Student: What is the starting design, and how does it sit on its target?

Target, a DNA-binding MerR transcriptional regulator from Acinetobacter: MNLAKVSLKTGVSHRMLRHYEALGLITPQRRANNYREYSEFDIAKINKIQILNQAGIPLKQIHEFLACFNLNDKSFVLCPIVANKIHEQKKLISEQIDKLNECYEMLDSFLQKQTKID

Starting design, an 88-residue minibinder: MSRRRRIRRKLLRLRRRIEEADIEDPEQKDDIIELADDTIEALDEGDSAEELIKMVDFFMADYGDELSEAVKDLVNELKEILEELASS

This is the structural model for those sequences.
């Protein structure tokens, strides 16, 4: 699968995919024209790198966590450090969801209520 | 069939124009050339016009305002060629 197809499929930008390669997180094969060819294993890695980075783990640290990844298993196994980072990110997202719900309820209440005094 | 072949020829001509163009940012030049080649490969694999257009749109959205006007024009020209394939 070429770079543009992988980028669209994973939602990871072209520049970020090249950054992953530069950091050694992925090693796509090169075609005769020196363009990238991504395997199924590369795509699975990209998806997992994205999850870890969205959890707040810097890309430079992800390489160490991927070393604990079982290449014979199609599932990603999280170590305690990675699991804690994901928990922290989930808490932040939950707080943002709560704030958005509060805004939603306030707007809904304005539509359903009329000012009694003013 | 002749529609896809005509579109492929237009894409190859655009790819050559991009390669010959005086694009100041060598990274952007390499990126748009790779996009053009990836699009031609996907066309040869039988991908739909809609899928090809999505690839180009994601590239444009990814770069946002960072593309030079010359590069934006070339990416828009790439998209216009693909839109001819989508027309019935």
């Amino acid at each position: 699968m070429n770079l543009a197809k992988v980028s669209l499929k994973t939602g990871v930008s072209h520049r970020m995919l090249r950054h992953y390669e530069a950091l050694g997180l992925i090693t796509p094969q090169r075609r005769a024209n020196n363009y990238r060819e991504y395997s199924e294993f590369d795509i699975a890695k990209i998806n997992k790198i994205q999850i870890l980075n969205q959890a707040g783990i810097p890309l430079k640290q992800i390489h160490e966590f991927l070393a604990c990844f079982n290449l014979n298993d199609k599932s990603f196994v999280l170590c305690p450090i990675v699991a804690n980072k994901i928990h922290e990110q989930k808490k932040l997202i939950s707080e943002q969801i709560d704030k958005l719900n509060e805004c939603y309820e306030m707007l809904d209440s304005f539509l359903q209520k009329q000012t009694k005094i003013d | 069939m002749s529609r896809r072949r005509r579109i492929r020829r237009k894409l190859l001509r655009l790819r050559r124009r991009i390669e010959e163009a005086d694009i100041e940012d060598p990274e952007q030049k390499d990126d748009i050339i790779e996009l053009a080649d990836d699009t031609i490969e996907a066309l040869d694999e039988g991908d739909s016009a809609e899928e090809l257009i999505k690839m180009v749109d994601f590239f444009m959205a990814d770069y946002g305002d960072e593309l030079s006007e010359a590069v934006k024009d070339l990416v828009n020209e790439l998209k216009e060629i693909l839109e001819e394939l989508a027309s019935s």

Tutor: It binds mainly through its second and third helices. Binder Asp38 meets target Asn2 and Ala4, while binder Met55 and Phe58 lie against the stretch from target Ala4 to Gly11. Acidic side chains pair with target Lys5, Arg15, Arg18, Arg31 and Arg36. All structures and binding effects here are model predictions, not experimental findings.

Student: How does R3P/D38N compare with the start?

Tutor: It is predicted to outperform it and becomes the working design. Binder position 3, in helix 1, has no lasting target contact before or after. In helix 2, Asn38 keeps aspartate's packing and hydrogen bonds at target Asn2 and Ala4, without the charge. Binder Asp62 also gains a hydrogen bond to target Ser13. Neither mutation can be credited alone.

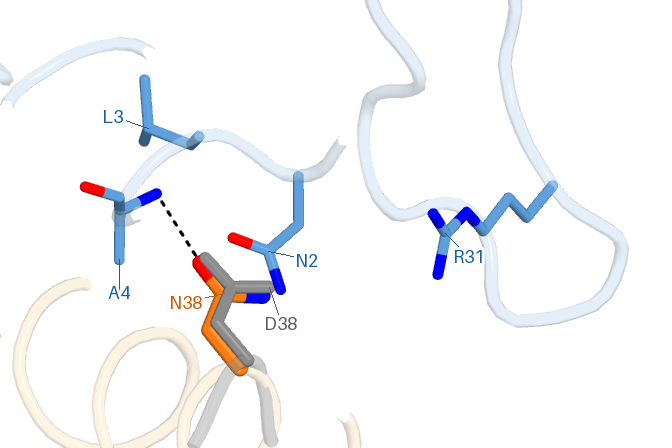
D38N near target Asn2, Leu3, Ala4 and Arg31, with the old side chain gray, the new one orange and target residues blue. The close-ups each come from a single predicted structure, whose polar contacts are dashed; the discussion ignores those that don't recur across predictions.

Student: Should I prioritize N38M?

Tutor: No, predicted binding falls sharply, and the binder has no reliable placement. Methionine is longer and lacks the polar group that both aspartate and asparagine offer the backbone of target Ala4, so this spot probably needs a short hydrogen-bonding side chain.

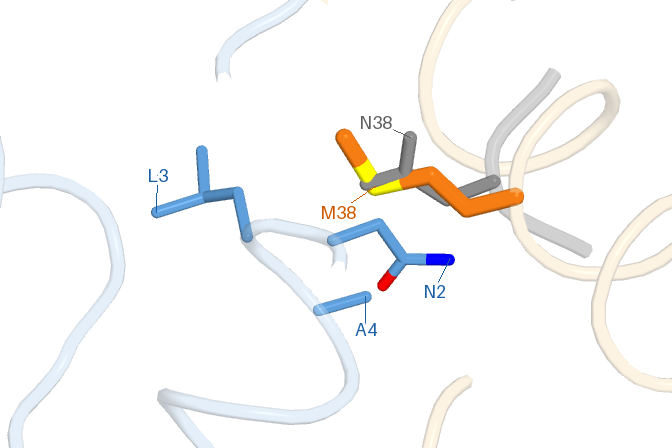
N38M beside target Asn2, Leu3 and Ala4.

Student: Would Q28D/E50N/F58L bind better or worse than the working design?

Tutor: Worse, by prediction, with an uncertain pose. Binder Gln28 in helix 2 and Glu50 in helix 3 have no stable target contacts to lose. Phe58, in helix 3, covers target Ser7, Leu8, Gly11 and Val12. Leucine offers less surface, but the loss cannot be assigned to any one mutation.

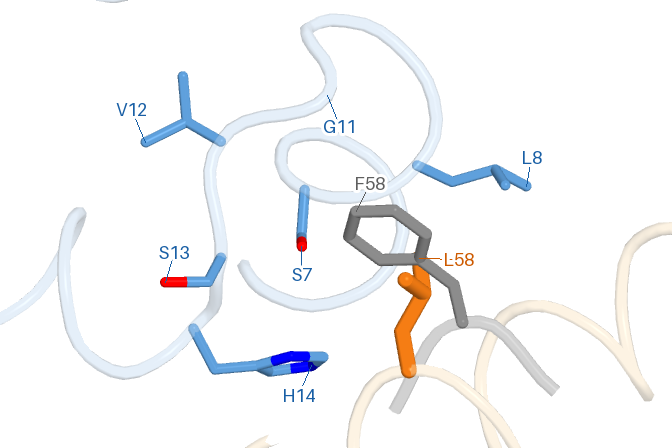
F58L with target Ser7, Leu8 and Gly11 through His14.

Student: Is D37S/M55Q a weaker binder?

Tutor: Yes, it is predicted to be much weaker, and its position is unresolved. In the working design, helix 2's Asp37 hydrogen-bonds to target Tyr35 and rests against it, while helix 3's Met55 packs against target Ala4. A polar glutamine may suit that nonpolar contact poorly, though the shorter serine could also contribute.

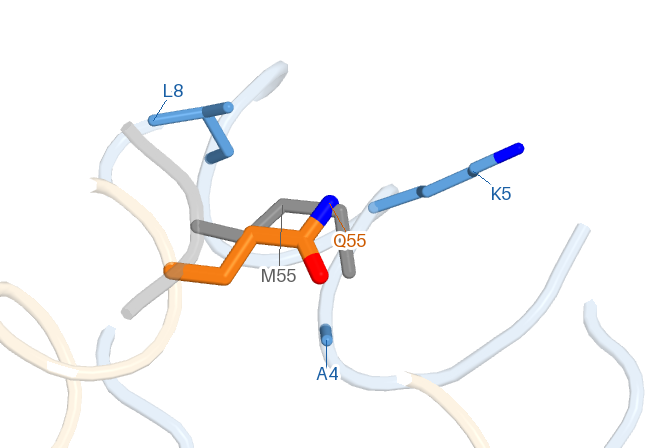
M55Q near target Ala4, Lys5 and Leu8.

Student: Is binding impaired by E51D/F58L?

Tutor: No, it is predicted to improve, and both mutations enter the working design. In helix 3, Glu51 only grazes target Leu8, whereas Asp51 packs against it. Leu58 narrows phenylalanine's broad contact to Leu8 alone. Binder Asp62 gains packing and a backbone hydrogen bond at target Arg15, though binder Glu34 loses its salt bridge to target Arg36. The smaller pair may let the helix settle better.

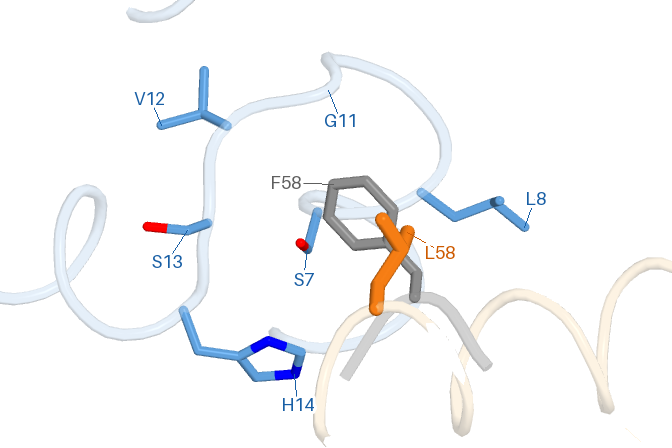
F58L alongside target Ser7, Leu8 and Gly11 through His14.

Student: How does F59M measure up?

Tutor: It probably matches the working design, which stays as it is. Both side chains pack from helix 3 against target His14, suggesting that this contact needs no aromatic ring.

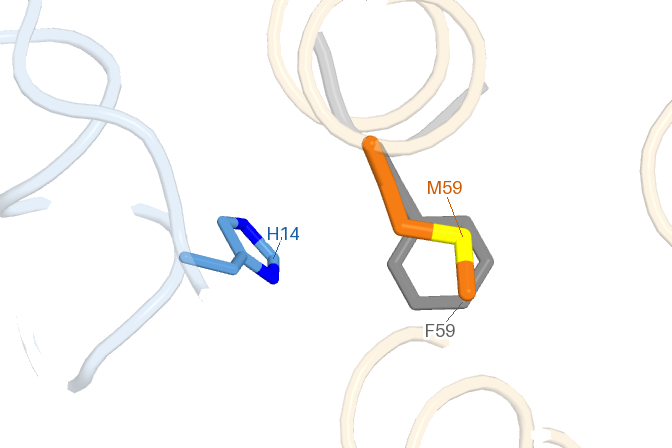
F59M next to target His14.

Student: Does E27P/D37S deserve priority?

Tutor: No, computed binding drops steeply, and the contacts don't explain it. Ser37 keeps the hydrogen bond and packing at target Tyr35, and binder Glu34 regains target Arg36. Position 27 has no persistent target contact either way. Proline lacks a backbone NH and might disturb helix 2, but that is an inference.

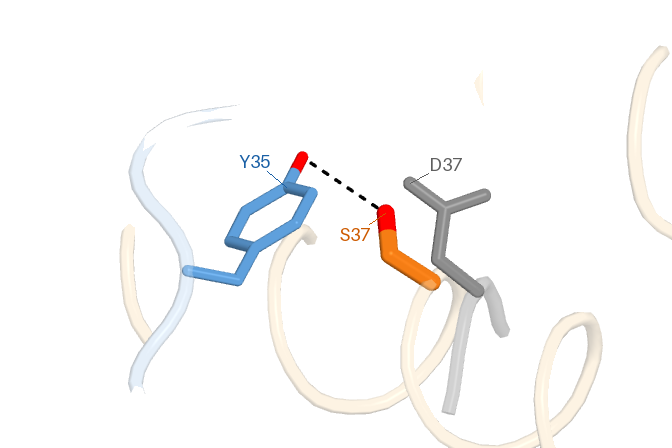
D37S next to target Tyr35.

Student: I'm considering ordering Q28D/D37S/A42N. Better or worse?

Tutor: Worse, in the predictions. All three lie in helix 2. Asp28 brushes target Arg15, and Ser37 holds target Tyr35. Unlike alanine, Asn42 reaches the target, hydrogen-bonding to Asn2 and packing against Lys5. The bridge from binder Glu34 to target Arg36 also returns. These added contacts leave the decline unexplained.

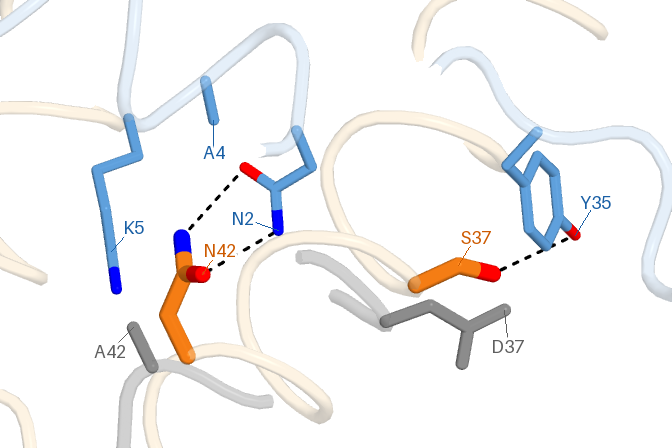
D37S and A42N with target Asn2, Ala4, Lys5 and Tyr35.

Student: Is E41L/L58M/E66Y worse at binding?

Tutor: Yes, far worse by prediction, with no dependable pose. Glu41 in helix 2 pairs with target Arg31, and Glu66 in helix 3 with target Arg15. Neither leucine nor tyrosine can form those salt bridges. That is a plausible cause, although methionine also replaces the leucine facing target Leu8.

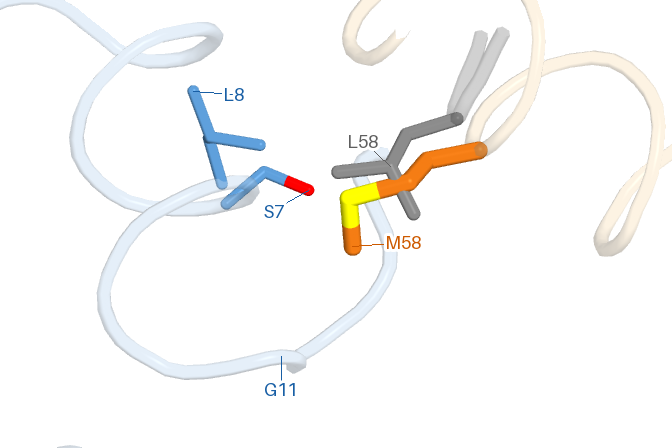
L58M near target Ser7, Leu8 and Gly11.

Student: Does D37S/A42N impair binding?

Tutor: No, predicted binding is preserved, and the working design stays. Ser37 again holds target Tyr35, Asn42 meets target Asn2 and Lys5, and binder Glu34 recovers target Arg36. Serine therefore looks tolerable, which points toward M55Q and E27P in its earlier pairings. The comparison also implicates Q28D in the loss with Q28D/D37S/A42N.

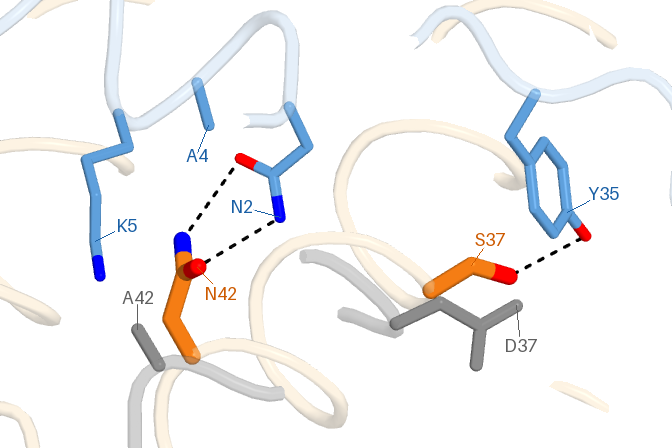
D37S and A42N beside target Asn2, Ala4, Lys5 and Tyr35.

Student: How would you evaluate D62L?

Tutor: It is expected to underperform by a wide margin, and the binding mode becomes uncertain. From helix 3, Asp62 packs against target Ser13 and Arg15, hydrogen-bonds to the backbone of His14 and Arg15, and forms a salt bridge with that arginine. A carboxylate suits the exposed NH groups at the start of a helix, and leucine probably leaves them unsatisfied.

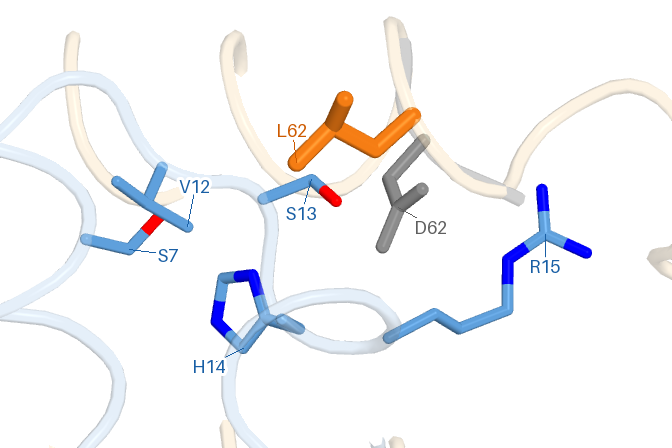
D62L, with the variant laid onto the earlier design's pose, near target Ser7 and Val12 through Arg15.

Student: Should I put D31W high on my list?

Tutor: No, modelled binding falls. Asp31, in helix 2, forms a salt bridge with target Arg18. Tryptophan packs against the same arginine, but that apparently cannot replace the charge pairing.

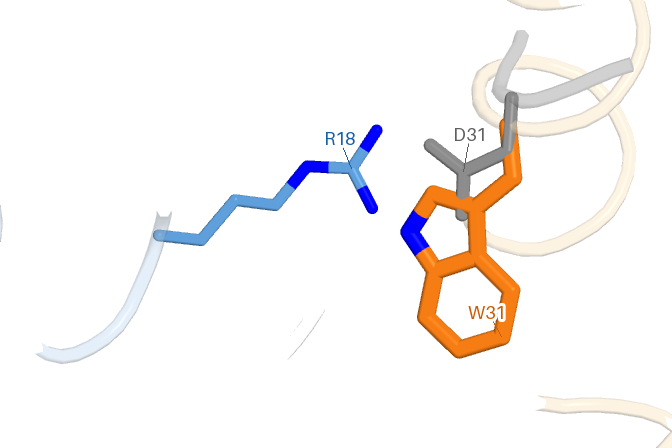
D31W next to target Arg18.

Student: Would ordering R15K get me a better or worse binder?

Tutor: Neither, the prediction is about the same, so it isn't kept. This is the binder's own Arg15, in helix 1, which only skims target Tyr35. Lysine keeps the charge and loses that touch, which seems to matter little.

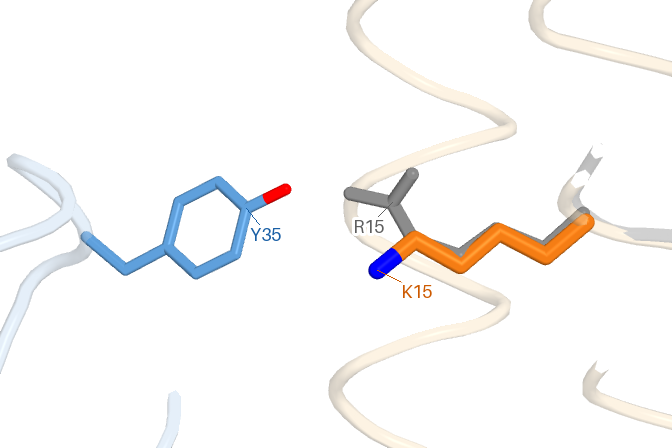
Binder R15K near target Tyr35.

Student: Does Y63K/E66K bind less well?

Tutor: Yes, it is predicted to. In helix 3, Tyr63 packs against target His14 and Arg15 and hydrogen-bonds to Arg18. Lys63 instead puts a positive charge near Arg18, while Lys66 gives up glutamate's bridge to target Arg15. This basic patch probably repels lysines, though their separate costs are unknown.

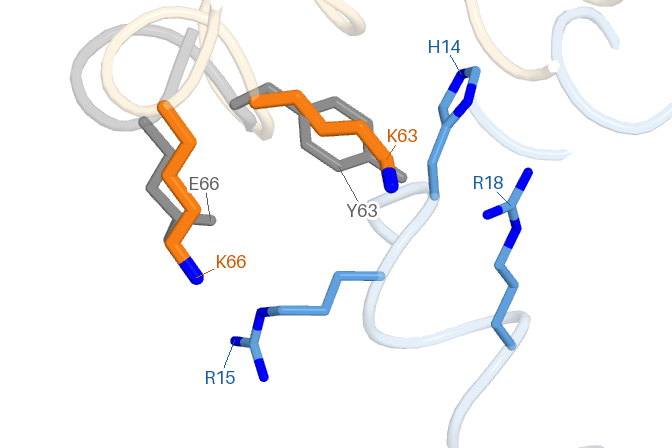
Y63K and E66K with target His14, Arg15 and Arg18.

Student: Does binding suffer with A42N/F59M/L78I?

Tutor: Not at all. Predicted binding is greatly enhanced, making this the working design. Asn42 adds a hydrogen bond to target Asn2, Met59 only just reaches target His14, and position 78, in helix 4, stays off the interface. Binder Asp31 and Glu34 both gain salt bridges to target Arg36, and Glu34 also bonds to its backbone. In exchange, binder Glu34 leaves target Arg18, Asn38 loses a hydrogen bond to target Asn2, and Met55 comes off target Ala4.

F59M alone and A42N with D37S each make little predicted difference, so the gain may come from the combination or from Ile78 adjusting the fold.

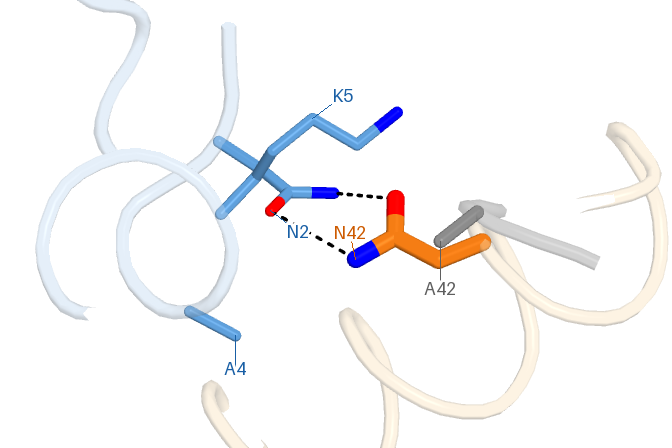
A42N near target Asn2, Ala4 and Lys5.

Student: Where does E45Q stand against the working design?

Tutor: Probably level with it, so Glu45 stays. At the end of helix 2, either side chain makes only glancing contact with target Lys5, and the charge appears dispensable.

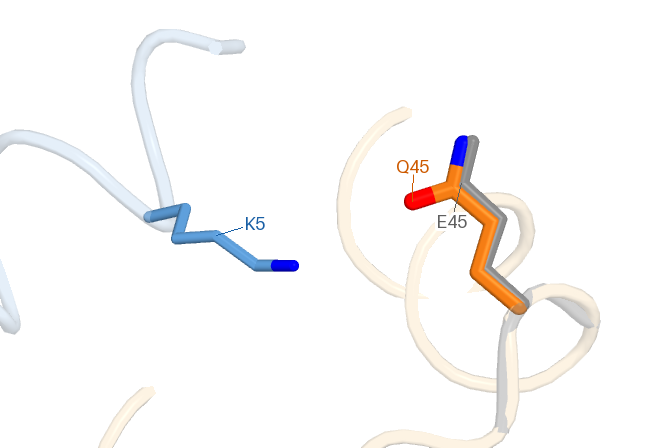
E45Q next to target Lys5.

Student: Is Q28D worth prioritizing?

Tutor: Yes, predicted binding rises, and it joins the working design. Gln28 hardly reaches target Arg15 and Arg18, whereas Asp28 forms salt bridges with both. Binder Glu27 also gains a hydrogen bond at target Arg18, and binder Glu34 and Met55 pack against target Leu3 and Ala4, respectively. The earlier Q28D variants show no such bridges, so its value seems to depend on the surrounding design.

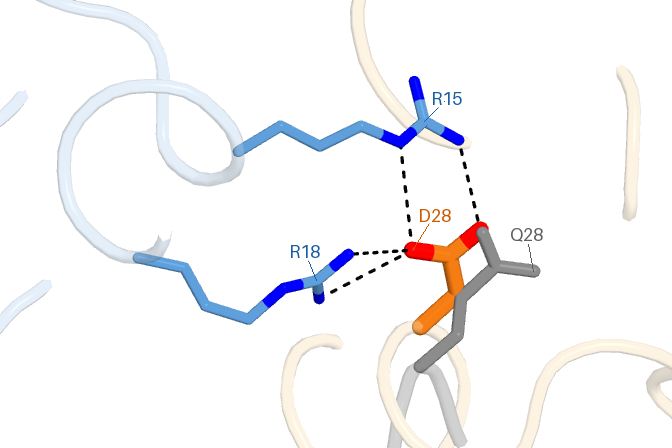
Q28D with target Arg15 and Arg18.

Student: If I order D51M/Y63S, should I expect better or worse binding?

Tutor: Expect much worse. Met51 still packs against target Leu8, but Ser63 trades tyrosine's packing on target His14 and Arg15 for a faint touch of Arg15. Binder Asp62 gains contact with target Ser13, yet binder Glu27 and Asp28 lose bonds to target Arg18, and Asp31 its bridge to target Arg36. The ring may support that network, although D51M changes size and charge too.

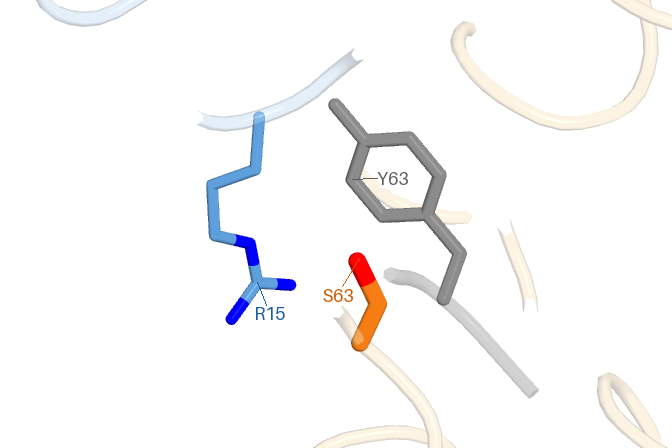
Y63S near target Arg15, with the old binder laid onto the new pose.

Student: Is L35F/E66A worse than the working design?

Tutor: Yes, the model predicts weaker binding. Leu35, in helix 2, nestles against target Leu3, Ala4 and His14. Phenylalanine only grazes the last two, perhaps because its ring fits poorly. Ala66 loses the salt bridge to target Arg15, while binder Asp62 gains packing on target Ser13. Either mutation could be responsible.

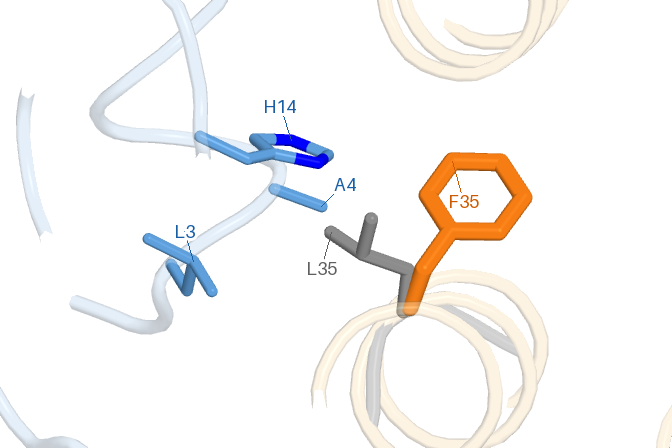
L35F near target Leu3, Ala4 and His14.

Student: Which design is best overall?

Tutor: The one carrying R3P/Q28D/D38N/A42N/E51D/F58L/F59M/L78I. It is predicted to bind far better than the start, with a confidently modelled interface.

Final design: MSPRRRIRRKLLRLRRRIEEADIEDPEDKDDIIELADNTIENLDEGDSAEDLIKMVDLMMADYGDELSEAVKDLVNEIKEILEELASS

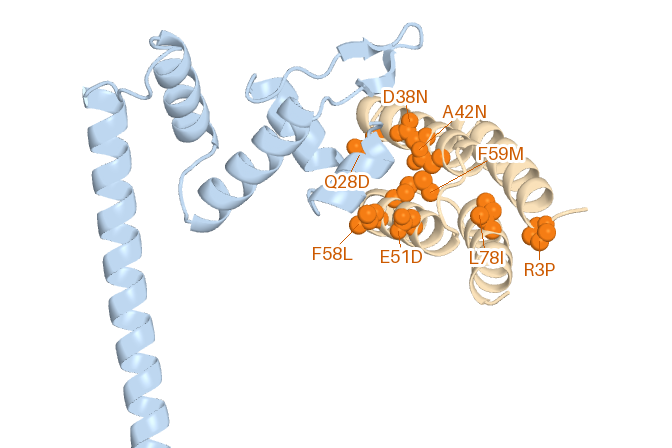
The final complex, with the target pale blue, the binder pale orange and side chains that differ from the start as orange spheres.

Student: So what does this target want from a binder?

Tutor: The predictions favor acidic side chains facing its arginines: binder Asp28 and Asp31 at target Arg18, Asp28 and Glu66 at Arg15, Asp31 and Glu34 at Arg36, and Glu41 at Arg31. They also favor short polar groups against the target's backbone, with binder Asn38 at Leu3 and Ala4 and binder Asp62 at His14. Single hydrophobic replacements at binder positions 31, 38 and 62 all weaken predicted binding.

On evidence from combined mutations, the preferred packing has binder Leu35 and Met55 around target Ala4, Asp51 and Leu58 against Leu8, and Tyr63 over His14 and Arg15, with Asn42 hydrogen-bonding to target Asn2. Binder positions 15, 37, 45 and 59 appear to tolerate the modest changes tried. The predictions caution against lysines facing the arginine patch, removing the acids that pair with it, shrinking Tyr63 and, more tentatively, proline at 27, phenylalanine at 35 or glutamine at 55.